# A nanobody interface with a Salinisphaera nucleotidyltransferase family protein

## The starting interface

The starting design was a 113-residue nanobody that lay across helices, strands and loops of its target, a nucleotidyltransferase family protein from an unclassified Salinisphaera. Structures and changes in binding were all predicted by computation, not measured in the laboratory.

Target sequence: MIRADYNPYMHALIENNRRAIAELCRRHRVHRLEVFGSLLRDDFDARDSDVDLIVEFEQDAAHSFENYLALKESLEHLFERSVDLIEPRTIRNRRLRHYIEQSKSSVYDAA

Starting nanobody: DVQLQASGGGSVQAGGSLRLSCVASQNVSLRYSAGWYRQVPGSQRERVALIGRYITAYAGSVEGRFTISRDNAKNSIYLQMNNLKPEDSAVYYCRAYTRRVYWGQGTQVTVSS

Co-folded model of the target and the binder:
């Protein structure tokens, strides 16, 4: 089902894979995962577009680069495309940070 | 043959600098998520830096010392490594995803104390 406030392609990528995404997030100790950007709006090229994700890991986990990479590669495998997996605190550009806050949508939250 | 060519490694004393380059063939694009990784023999590979369309991210151990950049016209990414430490000694690999993962062959960085 496509909702009026969702990009149809992003909706399909997320909804068709929601169980797998949740499993990966639990395995890699993700607290919150969000998608941002104009992934599937007017100018999307399905073969070339990245999936842009914001990840917050559980506080007690060392955010090991190895764990981060394993999650990123698993998501790239799952989505069959490049994934930008970004922690909010590593974004240096203030204008980009603002854009992300205005466009992000929830994918996973640990309960 | 070689889809990603990494170069620029070498030997340097602690506190020194090196700049790594990774050039992709025409069949591989570096305009998507790409990055630098490193491996010490007997250890797991680790990510050093990521560059996406709008984003850069770094391992905590190199933040503030290393800078990743990209030149789309030359289909290349770079890693400027400043204030090098002996623990930065490793083989450095570039990685890109264009329909599948591609790895460069690696370039050795050796930092002596």
């Amino acid at each position: 089902m496509i909702r009026a406030d969702y990009n149809p392609y992003m909706h399909a990528l997320i909804e068709n894979n929601r169980r797998a995404i949740a499993e990966l997030c639990r395995r890699h100790r993700v607290h919150r995962l969000e998608v941002f950007g104009s992934l599937l709006r007017d100018d999307f090229d399905a073969r070339d577009s990245d999936v842009d994700l914001i990840v917050e890991f559980e506080q007690d986990a060392a955010h090991s680069f190895e764990n981060y990479l394993a999650l990123k590669e698993s998501l790239e495998h799952l989505f069959e495309r490049s994934v930008d997996l970004i922690e909010p605190r590593t974004i240096r550009n203030r204008r980009l940070r603002h854009y992300i806050e205005q466009s992000k949508s929830s994918v996973y939250d640990a309960a | 043959d070689v889809q990603l060519q990494a170069s620029g490694g070498g030997s340097v004393q602690a506190g020194g600098s090196l700049r790594l380059s990774c050039v992709a063939s025409q069949n591989v694009s570096l305009r998507y998520s790409a990055g630098w990784y490193r491996q010490v023999p007997g250890s797991q590979r680790e990510r050093v830096a990521l560059i996406g369309r709008y984003i850069t991210a770094y391992a905590g151990s190199v933040e503030g010392r290393f800078t990743i950049s990209r030149d789309n016209a030359k289909n290349s990414i770079y890693l400027q490594m400043n204030n090098l430490k002996p623990e930065d000694s490793a083989v450095y690999y570039c990685r890109a995803y264009t329909r599948r993962v591609y790895w460069g062959q690696g370039t050795q960085v050796t930092v002596s104390s």

Residues are numbered sequentially along each chain, not by an antibody scheme. In the binder's CDR1, Arg31 formed a salt bridge with target Asp48, Tyr32 lay against Asp48 and Asp50, and Ser33 hydrogen-bonded to Lys72, Ser82 and Asp84. In CDR2, Tyr54 touched target Leu96, Ile55 met Ile86, Ile91 and Leu96, and Ala59 rested on Phe65, as did the binder's framework Arg47. In CDR3, Arg95 paired with target Glu73 and Glu76, while Tyr97 covered Glu76 and the loop from Glu80 to Ser82. Each variant was built on, and compared with, the best design so far, called the working design.

## CDR2 and CDR3 against the acidic surface

The predicted effect of G52H with R53P's neighbour-free counterpart R53L was strongly unfavorable for binding. Binder Gly52 had only grazed target Asp84, and Arg53 had lightly touched Asp48, Ser49, Asp50 and Asp84. The variant could not be placed reliably. Added bulk or the loss of a positive charge beside these aspartates may have been responsible, and the starting design was retained.

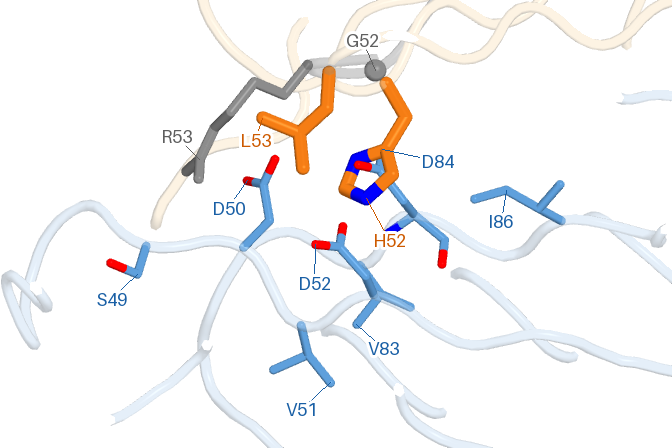
G52H and R53L laid onto the earlier pose, with old side chains in gray, new ones in orange, and target residues including Asp50, Asp52 and Asp84 in blue. In every panel, a dashed line is a polar contact in that particular model; the description keeps to bonds found in a majority of the models.

After Y97R, the modelled interface was plausibly more stable, and this variant became the working design. Arg97 kept the tyrosine's contacts with target Glu76, Glu80 and Ser82, but hydrogen-bonded to the backbone of Glu76 instead of Arg81. The pose also shifted. Binder Ser33 gained a hydrogen bond to target Glu76 and binder Arg47 a salt bridge to Glu66, while Arg95 lost its bridge to Glu73. A cation probably suited these acidic surroundings, although the benefit may have come through the wider rearrangement.

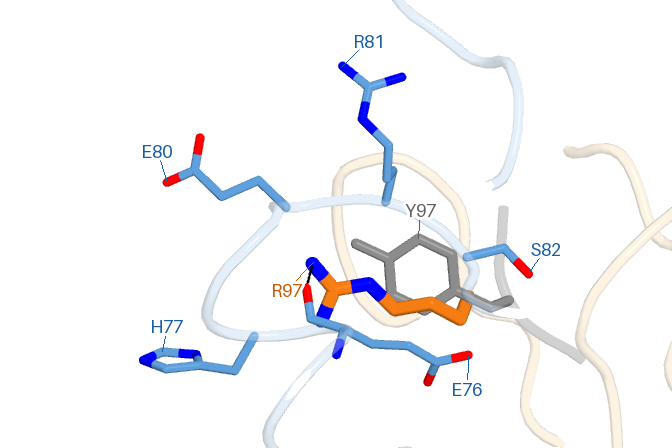
Y97R beside target Glu76, Glu80, Arg81 and Ser82.

The variant carrying Y54K and T98Q was predicted to bind about as tightly as the working design and was not kept. Binder Tyr54 had lain against target Phe36, Asp84, Ile86 and Leu96. Lysine retained Ile86, adding a salt bridge to Asp52 and a backbone hydrogen bond to Asp84, so polar gains may have offset lost packing. Gln98, like the threonine, only brushed the target's Glu80 to Ser82 loop.

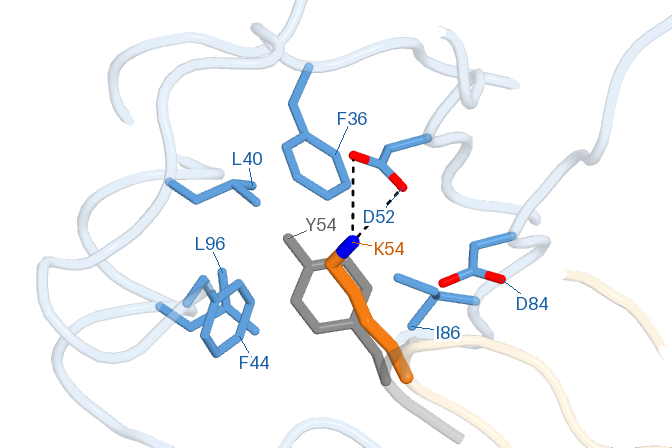
Y54K among target Phe36, Asp52, Asp84, Ile86 and Leu96.

Modelling R31Y with R97Y suggested much poorer binding. Binder Arg31 had no persistent contact in the working design, whereas Arg97 engaged target Glu76, Glu80 and Ser82. No dependable pose emerged, and the variant was dropped. Because it differed from the starting design only at position 31, where arginine had originally paired with target Asp48, that arginine may have mattered at least when position 97 was tyrosine.

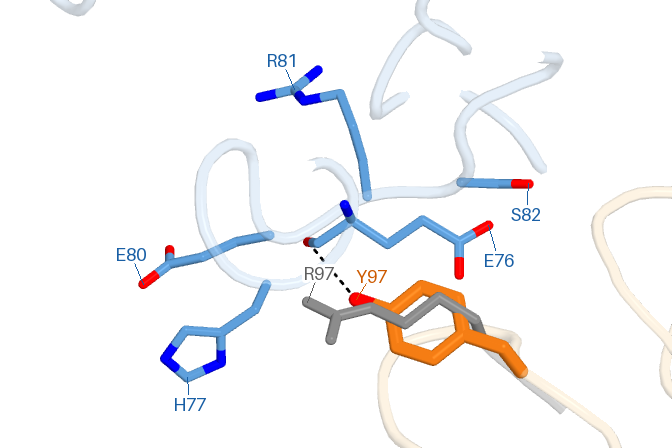
R97Y near target Glu76, Glu80, Arg81 and Ser82.

T56I with R100D was computed to be unfavorable for binding and was set aside. Neither binder position held a steady contact before or after replacement, so the contacts did not explain the result. One possibility was that exchanging a positive charge for a negative one weakened longer-range attraction to the acidic site.

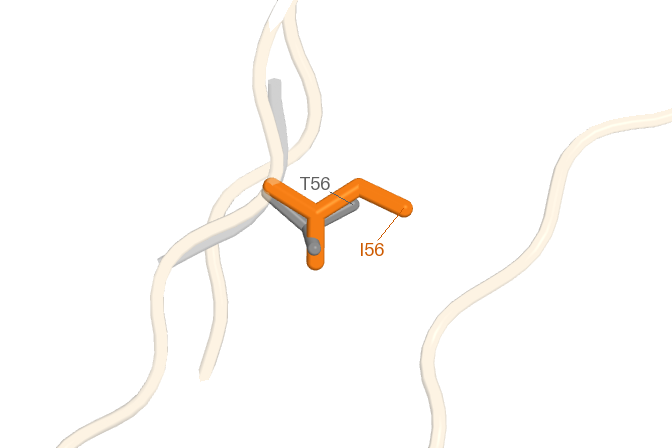
T56I, with no target residue close enough to be drawn.

## The target strands and the Phe65 helix

With Y54K alone, the predicted interface was plausibly as stable as before, and the working design stood. Binder Lys54 again bridged to target Asp52 and made a backbone hydrogen bond to Asp84, keeping Phe36 and Ile86 but giving up Leu96. Binder Ile55 also lost contact with target Tyr68. Aromatic packing and charge pairing appeared roughly interchangeable at position 54 in this background.

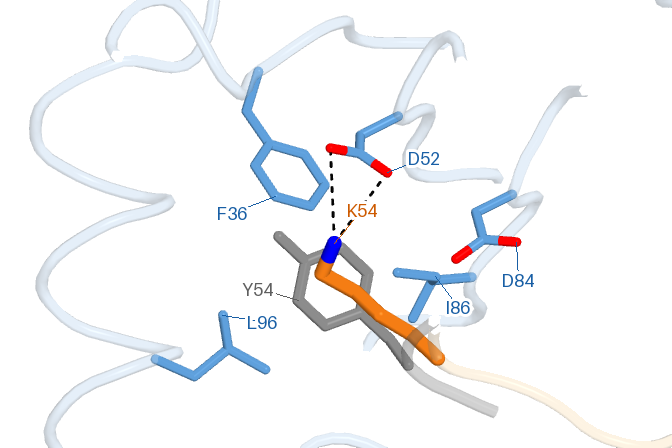
Y54K with target Phe36, Asp52, Asp84, Ile86 and Leu96.

The variant combining Y54K and A57K was predicted to bind more tightly, and both replacements were carried forward. Binder Ala57 had touched only target Phe65. Lys57 lay along Phe65 and Tyr68 and formed a salt bridge with Glu87, while Lys54 paired with Asp52 and Asp84. Since Y54K alone had been neutral, the gain pointed to A57K, at least alongside Lys54. Lysine probably fitted because its hydrocarbon stem could cover the aromatic rings while its charged tip reached the glutamate.

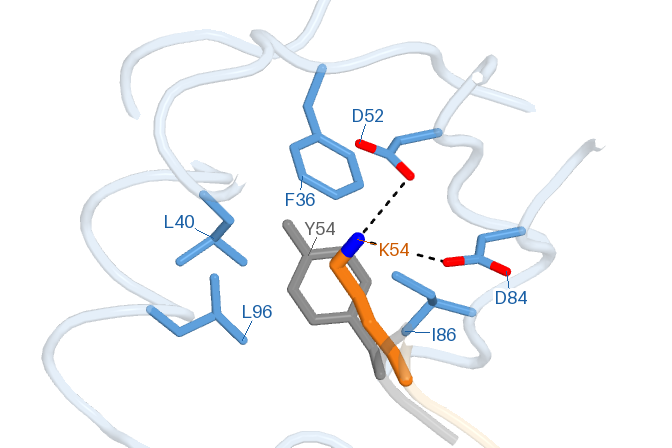
Y54K near target Phe36, Leu40, Asp52, Asp84 and Ile86.

Calculations on S33L with R53P suggested far poorer binding, and the pair was discarded. In the working design, binder Ser33 hydrogen-bonded to target Lys72, Glu76 and Ser82, and Arg53 paired with Asp50 and Asp52 while making a backbone hydrogen bond to Asp84. The variant had no trustworthy pose. Leucine lacks serine's hydroxyl, and proline removes the charge and constrains the backbone, so either could have disrupted this network.

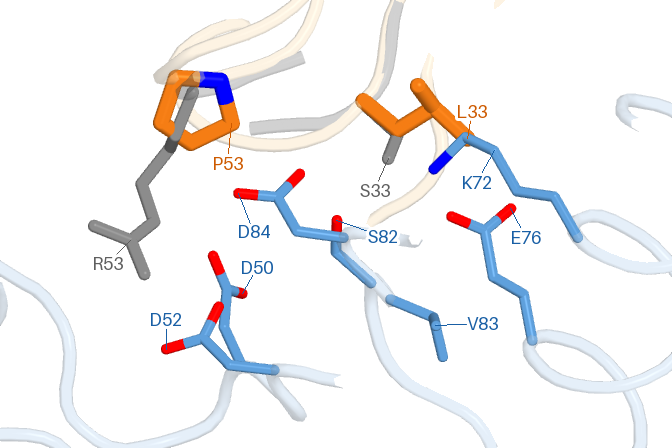
S33L and R53P laid onto the earlier pose, near target Asp50, Asp52, Lys72, Glu76, Ser82 and Asp84.

K57Y had a strongly unfavorable predicted effect on binding and was not adopted. It removed the binder lysine that spanned target Phe65, Tyr68 and Glu87, and the complex could no longer be modelled with confidence. Alanine had been tolerated here without a salt bridge, so the bulk of the rigid ring probably added to the cost of losing the charge.

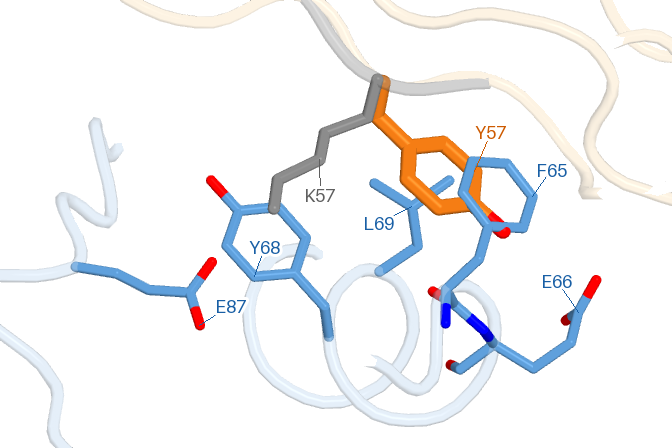
K57Y laid onto the earlier pose, beside target Phe65, Tyr68, Leu69 and Glu87.

After K57V and R97L, the interface was expected to be far less stable, and the working design was unchanged. Binder Lys57 had paired with target Glu87, and Arg97 had rested on Glu76, Arg81 and Ser82. The new contacts could not be established. Shorter, nonpolar side chains plausibly served these polar partners poorly, but the two effects could not be separated.

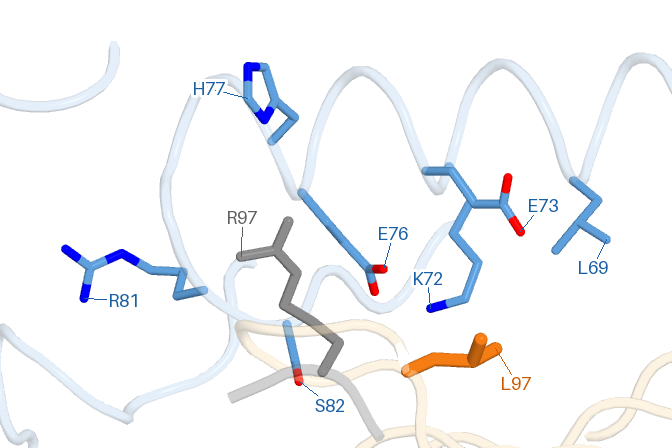
R97L near target Lys72, Glu73, Glu76, Arg81 and Ser82.

The L50V and Y58L variant was predicted to bind more tightly and became the working design. Binder Leu50 had touched target Leu69 and Lys72, whereas valine touched only Leu69. Position 58 skimmed target Phe65 both before and after. Elsewhere, binder Ile55 regained contact with target Ile86, and binder Arg99 exchanged a like-charged neighbour, target Arg81, for another, target Arg47. Smaller side chains may have let CDR2 settle more comfortably, although neither replacement was tested alone.

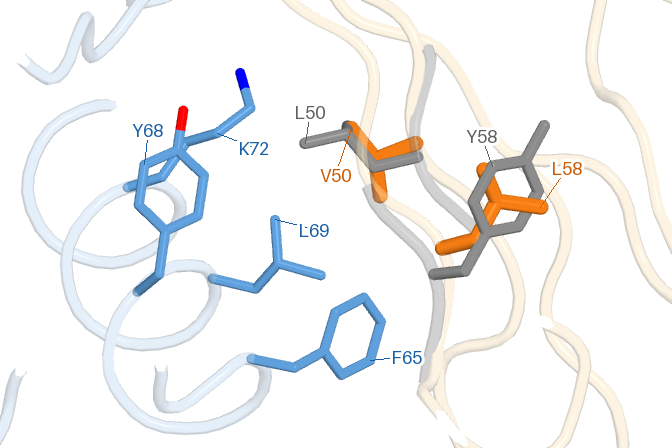
L50V and Y58L with target Phe65, Tyr68, Leu69 and Lys72.

Modelling K57Y on this new background suggested much poorer binding, and lysine was retained. Binder Lys57 had still been lying on target Phe65 and Tyr68 and pairing with Glu87, and tyrosine again left the pose uncertain. Trimming binder positions 50 and 58 had apparently done nothing to accommodate it.

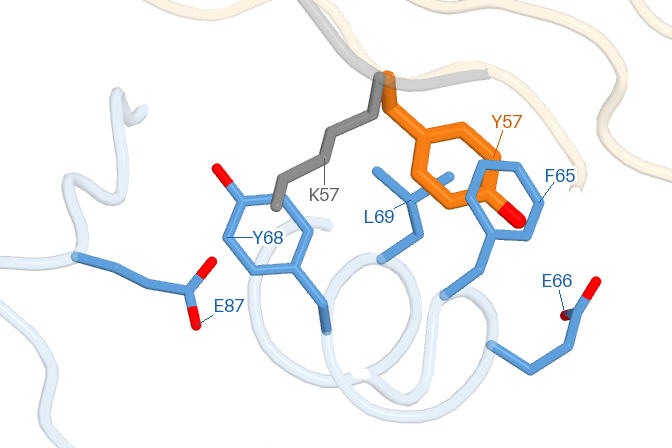
K57Y superimposed on the earlier pose, with target Phe65, Glu66, Tyr68 and Glu87.

## CDR2 and the CDR3 edge of the site

The computed effect of K57E with R99D was strongly unfavorable for binding, and neither was kept. No reliable placement was found. Glutamate at binder position 57 would have faced the lysine's former partner, target Glu87, making repulsion a likely cause. Asp99 might in principle have complemented target Arg47, which binder Arg99 had touched despite their like charges, but no such benefit could be discerned in this pair.

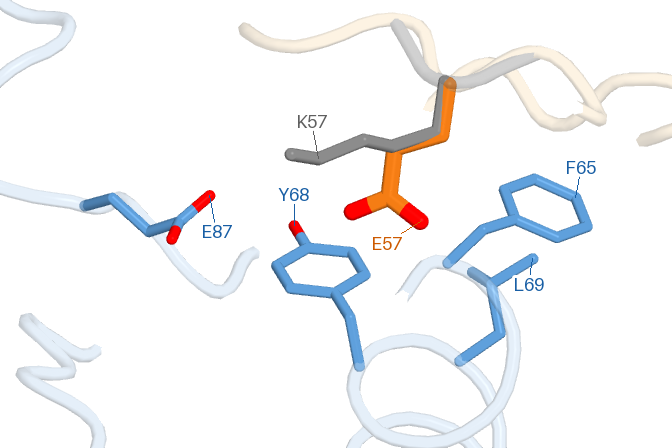
K57E laid onto the earlier pose, near target Phe65, Tyr68, Leu69 and Glu87.

With K54Y and R97Y, which restored two starting residues, the modelled interface was much less stable, and the variant was rejected. Binder Tyr54 recovered target Phe36 and Leu96 but lost the salt bridge to Asp52. Tyr97 lay on target Glu76, Glu80 and Arg81 and hydrogen-bonded to the Glu76 backbone. These contacts did not account for so large a decline, although its direction agreed with the earlier preference for Arg97 and with a general benefit from positive charge.

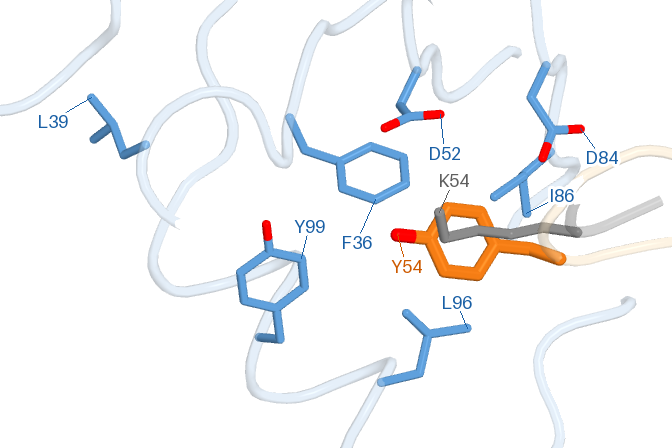
K54Y among target Phe36, Asp52, Asp84, Ile86 and Leu96.

The R97E and R99H variant was predicted to bind far less tightly than the working design, which remained in place. Binder Arg97 had contacted target Glu76, Arg81 and Ser82, and Arg99 had touched target Arg47, but the variant's pose was too uncertain to read. A carboxylate near target Glu76 and Glu80 would probably have been repelled, while the histidine's share was unknown.

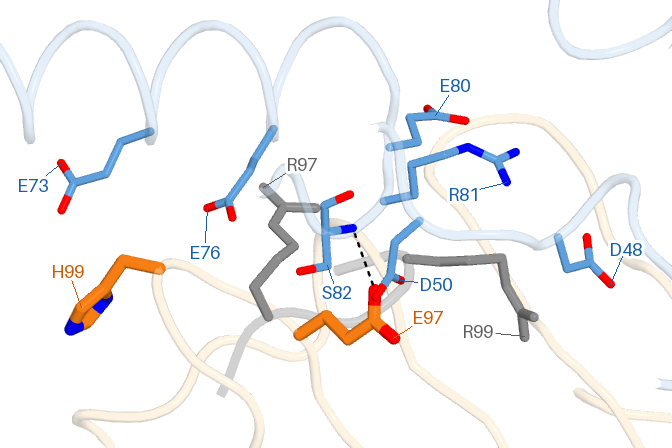
R97E and R99H near target Asp48, Glu76, Glu80, Arg81 and Ser82.

Calculations on T98N with R99K suggested essentially unchanged binding, and the pair was not carried forward. Binder Asn98 remained at the fringe of the target's Glu80 to Ser82 loop. Lys99 touched target Glu80 instead of target Arg47, binder Ser33 regained a hydrogen bond to Ser82, and binder Tyr32 lost contact with Asp50. These small changes may have cancelled out.

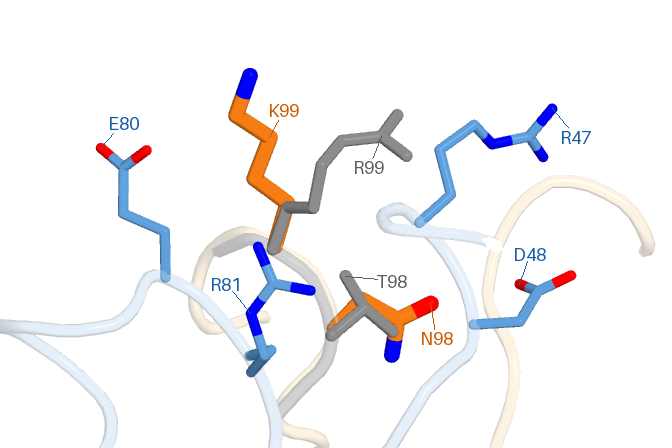
T98N and R99K beside target Arg47, Asp48, Glu80 and Arg81.

## The interface as a whole

The best design carried L50V, Y54K, A57K, Y58L and Y97R. It was predicted to bind far better than the starting nanobody, with moderate confidence in the modelled interface.

Final nanobody: DVQLQASGGGSVQAGGSLRLSCVASQNVSLRYSAGWYRQVPGSQRERVAVIGRKITKLAGSVEGRFTISRDNAKNSIYLQMNNLKPEDSAVYYCRARTRRVYWGQGTQVTVSS

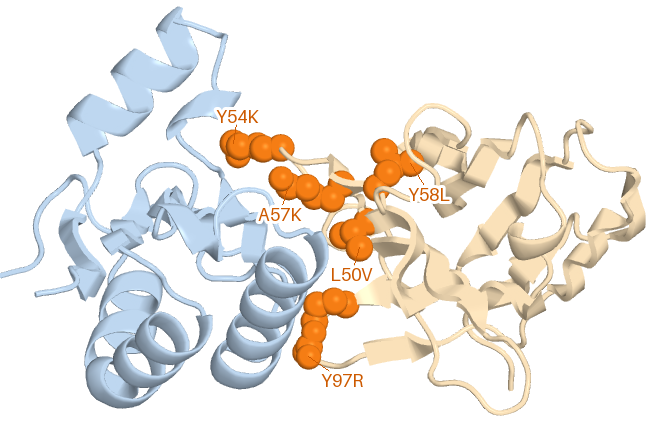
The final complex, with the target in pale blue, the binder in pale orange, and side chains that differ from the start as orange spheres.

The predictions favored long, positively charged side chains against this largely acidic site. The clearest cases were binder Lys57, which crossed target Phe65 and Tyr68 to reach Glu87, and Arg97, beside target Glu76, Arg81 and Ser82. Binder Arg53 and Lys54 engaged the target's cluster of Asp50, Asp52 and Asp84, although tyrosine did about as well at position 54 when that replacement was tested alone. In the framework, binder Arg47 paired with target Glu66 and Glu73, and Tyr37 hydrogen-bonded to Glu73, but neither was varied.

Around these charges, the favored design kept a small hydrogen-bonding serine at binder position 33 and aliphatic residues at 50, 55 and 59, against target Leu69, Ile86 and Phe65 respectively. Position 98 appeared to tolerate polar alternatives. The predictions argued most directly against tyrosine at position 57. On the evidence of paired replacements, they also discouraged removing the positive charge at 31, 53, 57 or 97, placing a bulky nonpolar residue at 33, and introducing acidic side chains into CDR2 or CDR3.